Side-chain replacements in a minibinder against the copper chaperone PCu(A)C

The target is the copper chaperone PCu(A)C from Alphaproteobacteria: MIRPFLLGAALALVPASLSFAESPKPAAVQVAGLTLSDAFTRATLPGAPVAGGFVTISNAGSADDRLIGGKADFATEVQVHEMALQGDVMKMRELPDGLPIPAGQTVVLKPGSYHVMFMGLTRPLTEGETVDVTLTFEKAGDVALKMAVIAPGKAHMGAGKPMGMAAPASN

The starting design is an 84-residue minibinder: QDPNAKELIEAKIIEDGKIVWEFTFKNKNGKTYVAKVDESGNVIEFDPLPDEDRKIFIMVAYFMVSEYPNPQIAKLIEFLESLQ

The predicted pose of the binder on its target:
């Protein structure tokens, strides 16, 4: 009894590389004595008209500067905002004259302090992407940087939830 | 006092033996508007507000829910957007 010979086709299995959907951490940007680092924004909820933007700005220059605005292809306007949290009160205001960046100082835009607000969003921002943003300084001019898009509410850059924040989870 | 300031206050309260989320929005002119959302996400109380103030309230609420996710804020946003 002769067993039938089956030609085994050697299927070359190409190993599927696992791709991580996380965005690379954006490199720091240096322009005119300013260093911009740790820049991020939030992934947007469906229909969201705005998104917050955050960055650390160090001024190693000899002159004071001022963050006065910016632009991004996904927003119709970029505003500079101050936020304060005192107990259960969140207070937010636009800074129409911008945010001072004094010589020799570091100013941190983070949840619960300063941020930029991307207004009139023209598309959603998706977790894991990196977006291009231009921030405008009174003296340094336009500074291009990249921002990581991270999940809503995710603890990032050491930011914790402030006690008594108007967010319901702060109970 | 900066006239561009606006406030959002969230309080978790007990009303008639039930948990209610009370949101107080204060516009830059000091006028306040209250909304209450129950545990099921129903808006059970709401102060009518002008369209300009409603849009600002929505903006602040979206920023807050993006930083501090909460089902009651999300339901409030849904309700505020439905008033158009």

The site has two main parts. The binder's first strand and the loop before it pair, backbone to backbone, with the target stretch from Asp88 to Met92. The binder's first helix lies across a methionine-rich surface that includes target Met83, Met92, Met117 and Met119, with target Arg42 offering a positive charge nearby. All structures and outcomes here are computed rather than measured. Each candidate is made from, and compared with, the working design, meaning the best one so far.

The first candidate carries I9V, at a strand position where isoleucine touches target Asp88 and Val89. Predicted binding is about the same, so Ile9 stays. Valine keeps only the Val89 contact, which suggests that the extra carbon of isoleucine adds little.

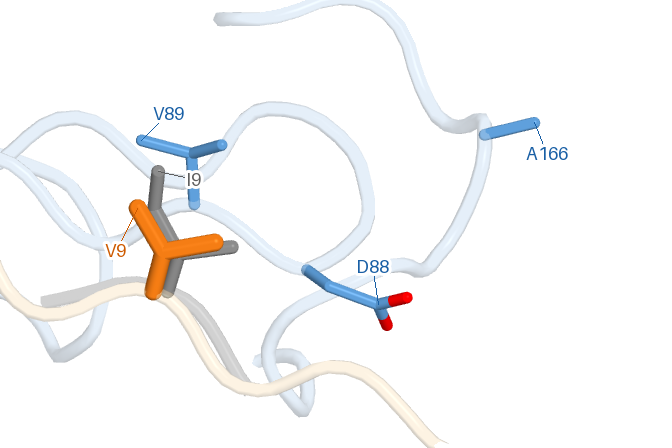
I9V is shown with the old side chain in gray, the new one in orange, and target Asp88, Val89 and Ala166 in blue. In every panel, a dashed line is a polar contact in that particular model; only those that persist from model to model count as bonds in the text.

The next candidate combines E7K and F63L. Binder Glu7 rests on target Val89 and Lys91, while Phe63, on the first helix, sits among target Gly52, Phe54, Met83, Met92, His115 and Met117. The pair is predicted to diminish binding and is dropped. In a shifted pose, Lys7 retains target Lys91, and Leu63 reaches only target Val50, Met92 and Met117. Losing the broad aromatic ring is a plausible cause, though the charge reversal beside a target lysine may contribute.

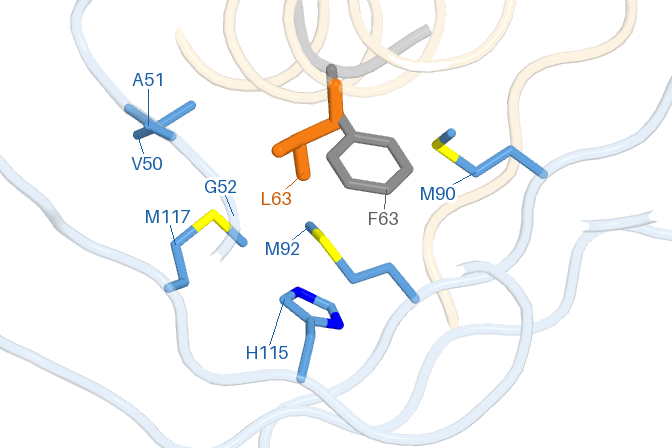
F63L is shown among target Val50, Gly52, Met92, His115 and Met117.

F63T replaces that same well-surrounded ring, this time alone. Predicted binding is weaker, and Phe63 is retained. Threonine touches just target Met92 and Met117, the pose moves, and binder Leu8 stops packing against target Met90. A small polar side chain probably cannot cover this largely hydrophobic patch.

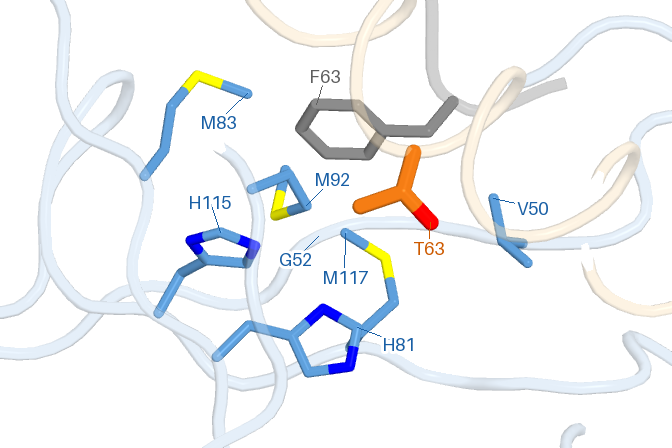
F63T appears with target Gly52, Met83, Met92, His115 and Met117.

M64E puts a charge on the helix where methionine meets target Met90. Predicted binding hardly changes, and the replacement is not adopted. Glutamate only grazes Met90, and binder Asp2 loses its packing against target Arg93, so neither contact seems essential in this pose.

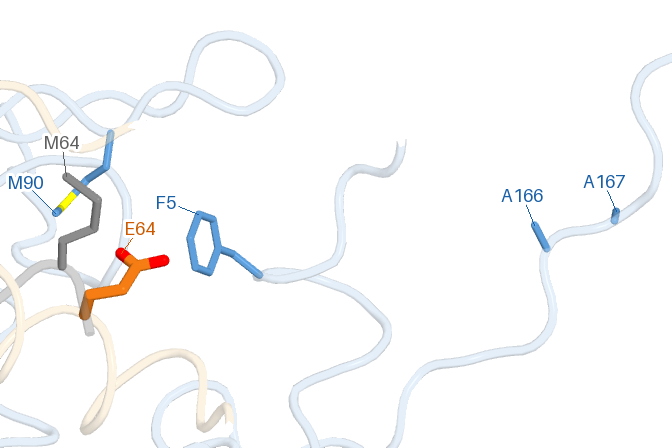
M64E is drawn with target Met90, Ala166 and Ala167.

E67Q removes the charge from a helix glutamate that forms a salt bridge with target Arg42 and lies against target Phe54 and Pro111. This candidate is a poorer predicted binder, so Glu67 stays. Glutamine hydrogen-bonds to Arg42 and keeps Phe54, but loses Pro111. Because the two side chains are nearly the same size, the missing charge is the likely reason.

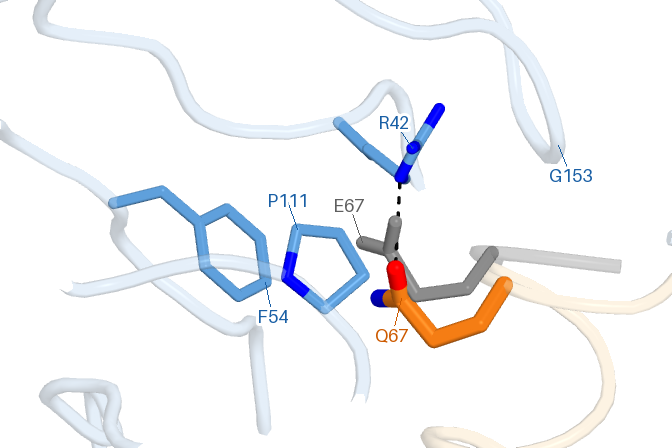
E67Q is shown beside target Arg42, Phe54 and Pro111.

M59W enlarges a helix residue that contacts target Val50 and Met119. Predicted binding stays level, and Met59 remains. Tryptophan adds target Pro49, but the binder shifts, losing the backbone bond from its Glu10 to target Asp88 and the contact of its Phe63 with target Phe54. Gains and losses may cancel.

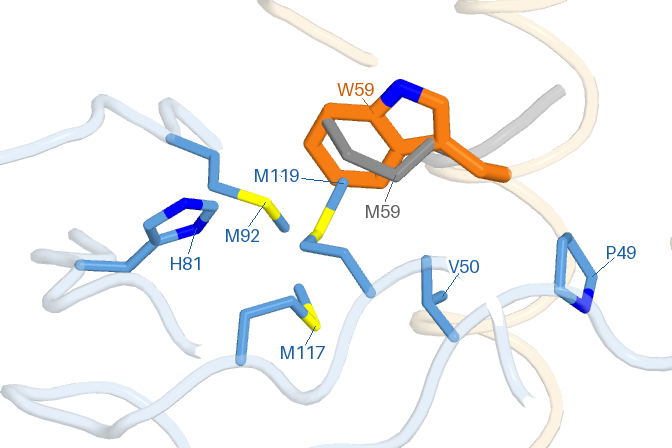
M59W appears with target Pro49, Val50 and Met119.

L8V and Y62H come together. Binder Leu8 meets target Met90 through both packing and a backbone hydrogen bond, and binder Tyr62 leans on target loop residues Leu45, Ala48 and Pro49. The result is a comparable predicted binder, and neither replacement is kept. Val8 gives up the packing but holds the backbone bond, while His62 touches the same loop residues, apparently an adequate substitute ring.

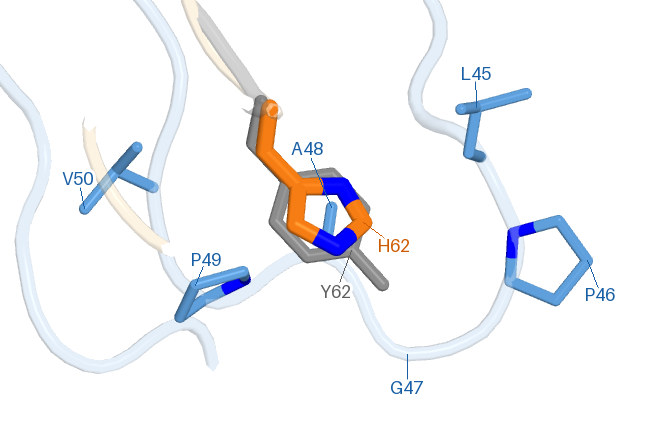
Y62H is drawn against target Leu45, Ala48 and Pro49.

V60F places a large aromatic group on the helix where valine only brushes target Met90 and Met92. Predicted binding is far stronger, and this candidate becomes the working design. Phe60 reaches target His81, Met92, Met117 and Met119, probably filling space that valine left open, and flexible methionines generally pack well around aromatic rings. The pose changes too: binder Lys6 now makes its backbone bond with target Glu94 instead of Met92. Binder Ala5 and Glu7 gain target Pro96 and Arg93, respectively, while binder Asp2 loses its salt bridge to Arg93. Some of the benefit may come from this rearrangement.

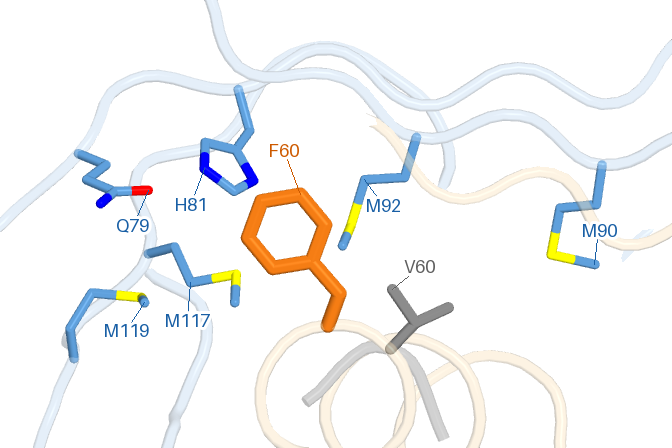
V60F is shown among target His81, Met90, Met92, Met117 and Met119.

Y62F takes the hydroxyl off binder Tyr62, which now lies along target Gly47, Ala48 and Pro49. Predicted binding is essentially unchanged, and tyrosine stays. Phenylalanine still covers Ala48 and Pro49, suggesting that the hydroxyl contributes little.

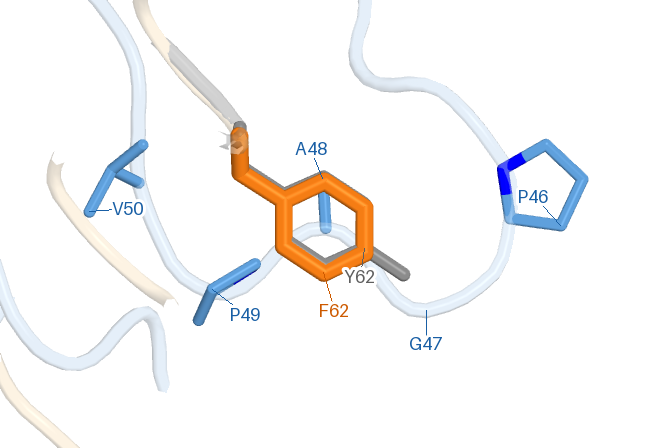
Y62F appears beside target Gly47, Ala48 and Pro49.

E67N both shortens and neutralizes the side chain that forms the salt bridge with target Arg42. It is predicted to diminish binding greatly and is discarded. Asparagine hydrogen-bonds to Arg42 and touches target Pro111, but the binder moves, and its Lys6 slips back from target Glu94 to Met92. As with glutamine, a neutral hydrogen bond seems a poor substitute for the charge pair.

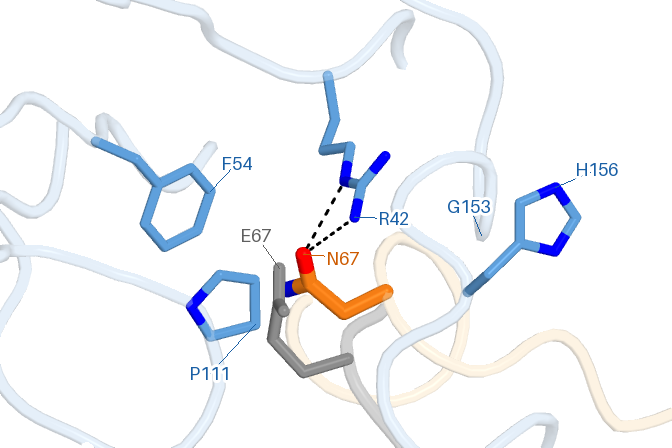
E67N is drawn with target Arg42, Phe54 and Pro111.

E10I changes a strand residue whose backbone, in the current pose, bonds to target Met90. The replacement is predicted to boost binding and is carried forward. Isoleucine preserves that bond and adds contact with target Met157, while binder Met64 gains target Met92 and binder Tyr68 gains target Leu85. A beta-branched hydrophobic residue likely suits both the strand and its methionine neighbors.

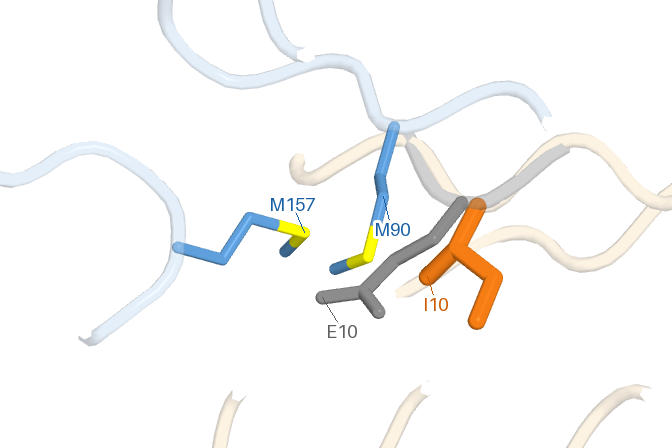
E10I is shown with target Met90 and Met157.

Another candidate pairs K6V with V65N. Binder Lys6, in the loop before the strand, has a backbone bond and a salt bridge with target Glu94, whereas Val65 on the binder helix scarcely reaches target Leu45. This is a better predicted binder, and both replacements enter the working design. Val6 keeps the backbone bond without the salt bridge, and Asn65 has no persistent target contact. Binder Phe60 gains target Arg93 as binder Met59 loses target Pro49. These contacts do not clearly explain the improvement, and neither replacement can be credited alone.

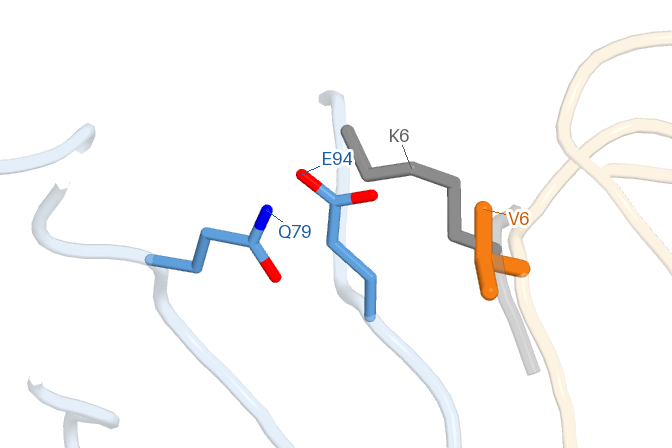
K6V appears with target Gln79 and Glu94.

Y62H is now combined with P71A. Binder Tyr62 touches target Ala48, Pro49 and Val50, while Pro71, in the binder's second helix, has no regular partner on the target. Predicted binding is similar, and the pair is set aside. His62 keeps only Pro49, and Ala71 makes no lasting contact. The extent of packing on this target loop seems to matter little.

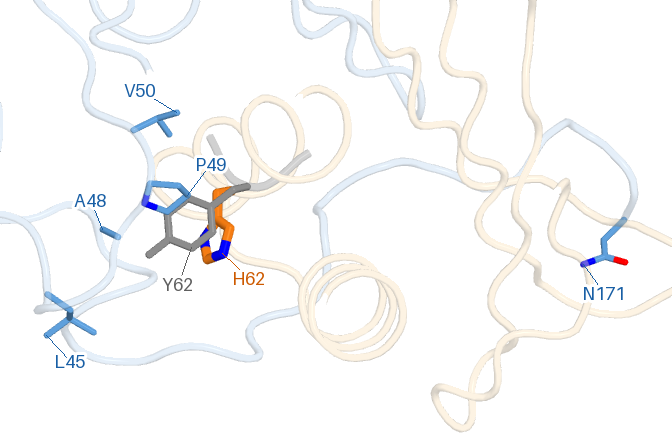
Y62H is shown near target Ala48, Pro49 and Val50.

F60L and P69W are tried together. Binder Phe60 sits against target His81, Met92 and Arg93, and Pro69, in the loop after the binder's first helix, touches target Ala155. Predicted binding is weaker, so both are rejected. In an altered pose, Leu60 holds only Met92, Trp69 adds target Ala159, and binder Phe63 loses target Met83. Leucine probably underfills the space, as valine seemed to, although the bulky tryptophan could share the blame.

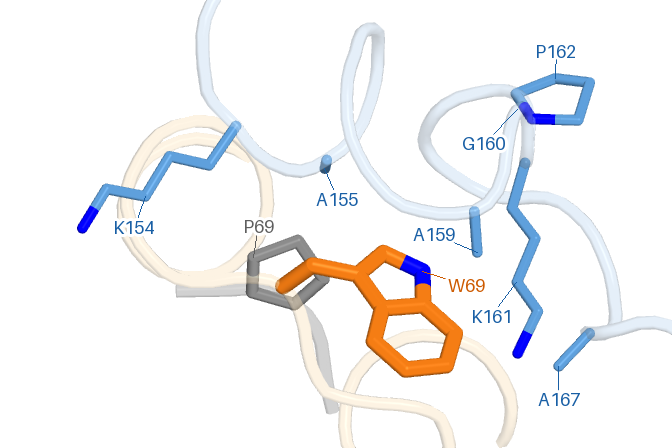
P69W is drawn with target Lys154, Ala155, Ala159 and Pro162.

P71V alters the second-helix proline, which makes no sustained contact with the target. The candidate is an equivalent predicted binder, and Pro71 stays. Valine finds no partner either, as might be expected outside the main interface.

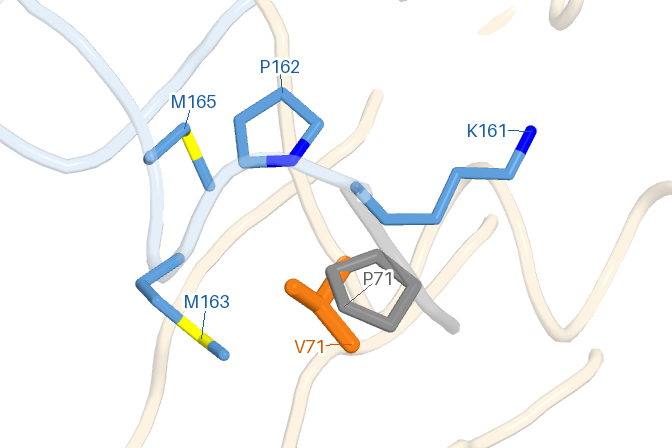
P71V appears with target Lys161, Pro162, Met163 and Met165.

F60W offers a larger ring where phenylalanine meets target His81, Met92 and Arg93. Predicted binding holds steady, and Phe60 is retained. Tryptophan keeps His81 and Met92 but not Arg93, and binder Phe63 loses target Met83. Both aromatic residues reach His81, unlike valine or leucine, which may be why either serves.

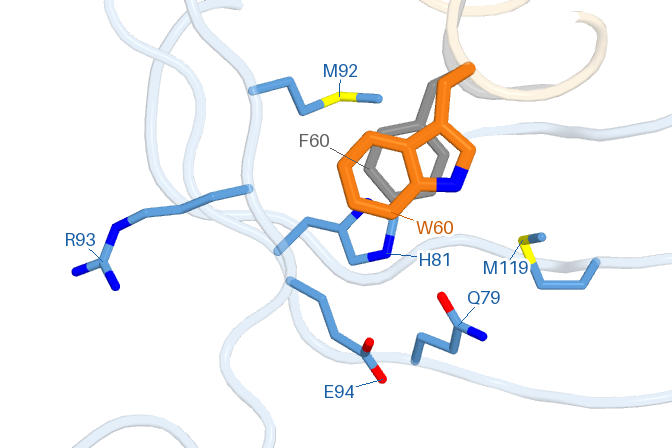
F60W is shown among target His81, Met92 and Arg93.

K12E reverses the charge of a strand residue that lies against target Asp88 and bonds to its backbone. This is a far poorer predicted binder, so Lys12 stays. Glu12 has no stable target contact, and the pose shifts, with binder Val6 bonding to target Met92 and binder Asp2 and Ala5 leaving target Pro96. Repulsion from Asp88 plausibly releases this end of the strand pairing.

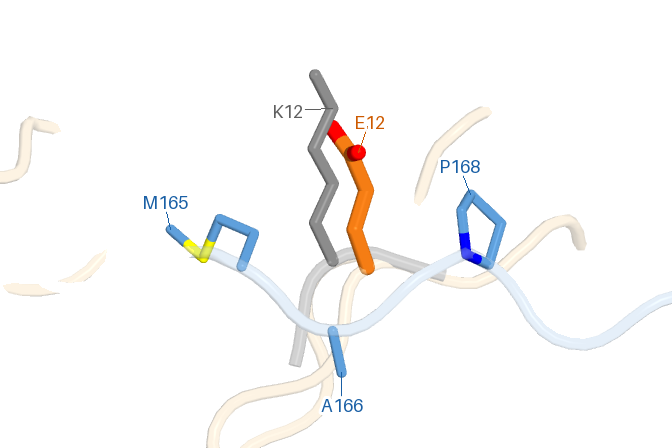
K12E is shown with the old binder laid onto the new pose, alongside target Met165, Ala166 and Pro168.

N70H changes a binder loop residue that touches target Met163. Predicted binding is much the same, and the working design stands. Histidine does not maintain the contact, which suggests that it is dispensable.

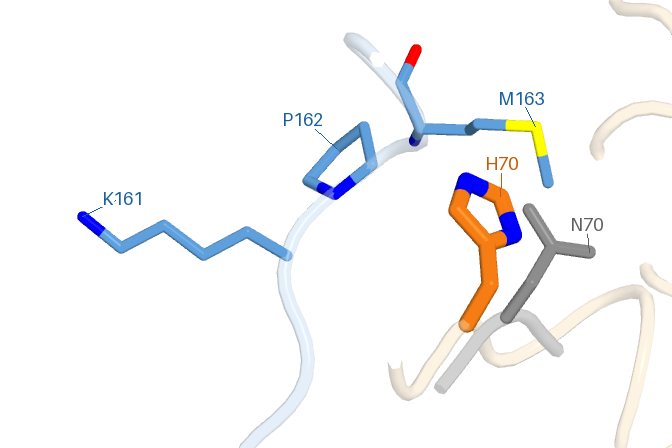
N70H is drawn with target Lys161, Pro162 and Met163.

The best design overall carries K6V, E10I, V60F and V65N. It is a far better predicted binder than the starting design, and its interface is modelled with confidence.

Its sequence is: QDPNAVELIIAKIIEDGKIVWEFTFKNKNGKTYVAKVDESGNVIEFDPLPDEDRKIFIMFAYFMNSEYPNPQIAKLIEFLESLQ

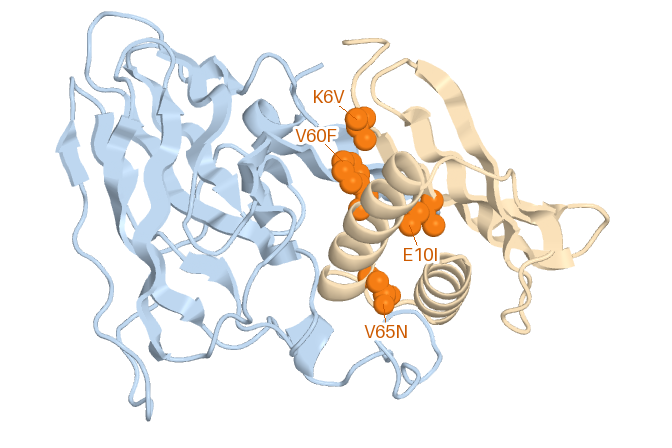
The whole final complex is shown with the target in pale blue, the binder in pale orange, and the side chains that differ from the start as orange spheres.

Against this target, the predictions favor a helix with aromatic residues at binder positions 60 and 63. Phenylalanine or tryptophan suits position 60, against target His81 and Met92, and phenylalanine suits position 63, among target Met83, Met92, His115 and Met117. Binder position 67 is best as glutamate, paired with target Arg42. The predictions also favor backbone pairing along target Asp88, Met90, Met92 and Glu94, with a hydrophobic isoleucine at binder position 10 and lysine at position 12 beside the target's aspartate. Binder Val6 and Asn65 are supported only as a pair.

The changes to avoid, by the same predictions, are smaller nonaromatic side chains at binder position 63 and probably 60, neutral amides at 67, and a negative charge at 12. Binder positions 8, 9, 59, 62, 64, 70 and 71 tolerate the replacements tried without gaining from them, although 8, 9, 59 and 64 are tested only in the starting design, before the strand pairing moves.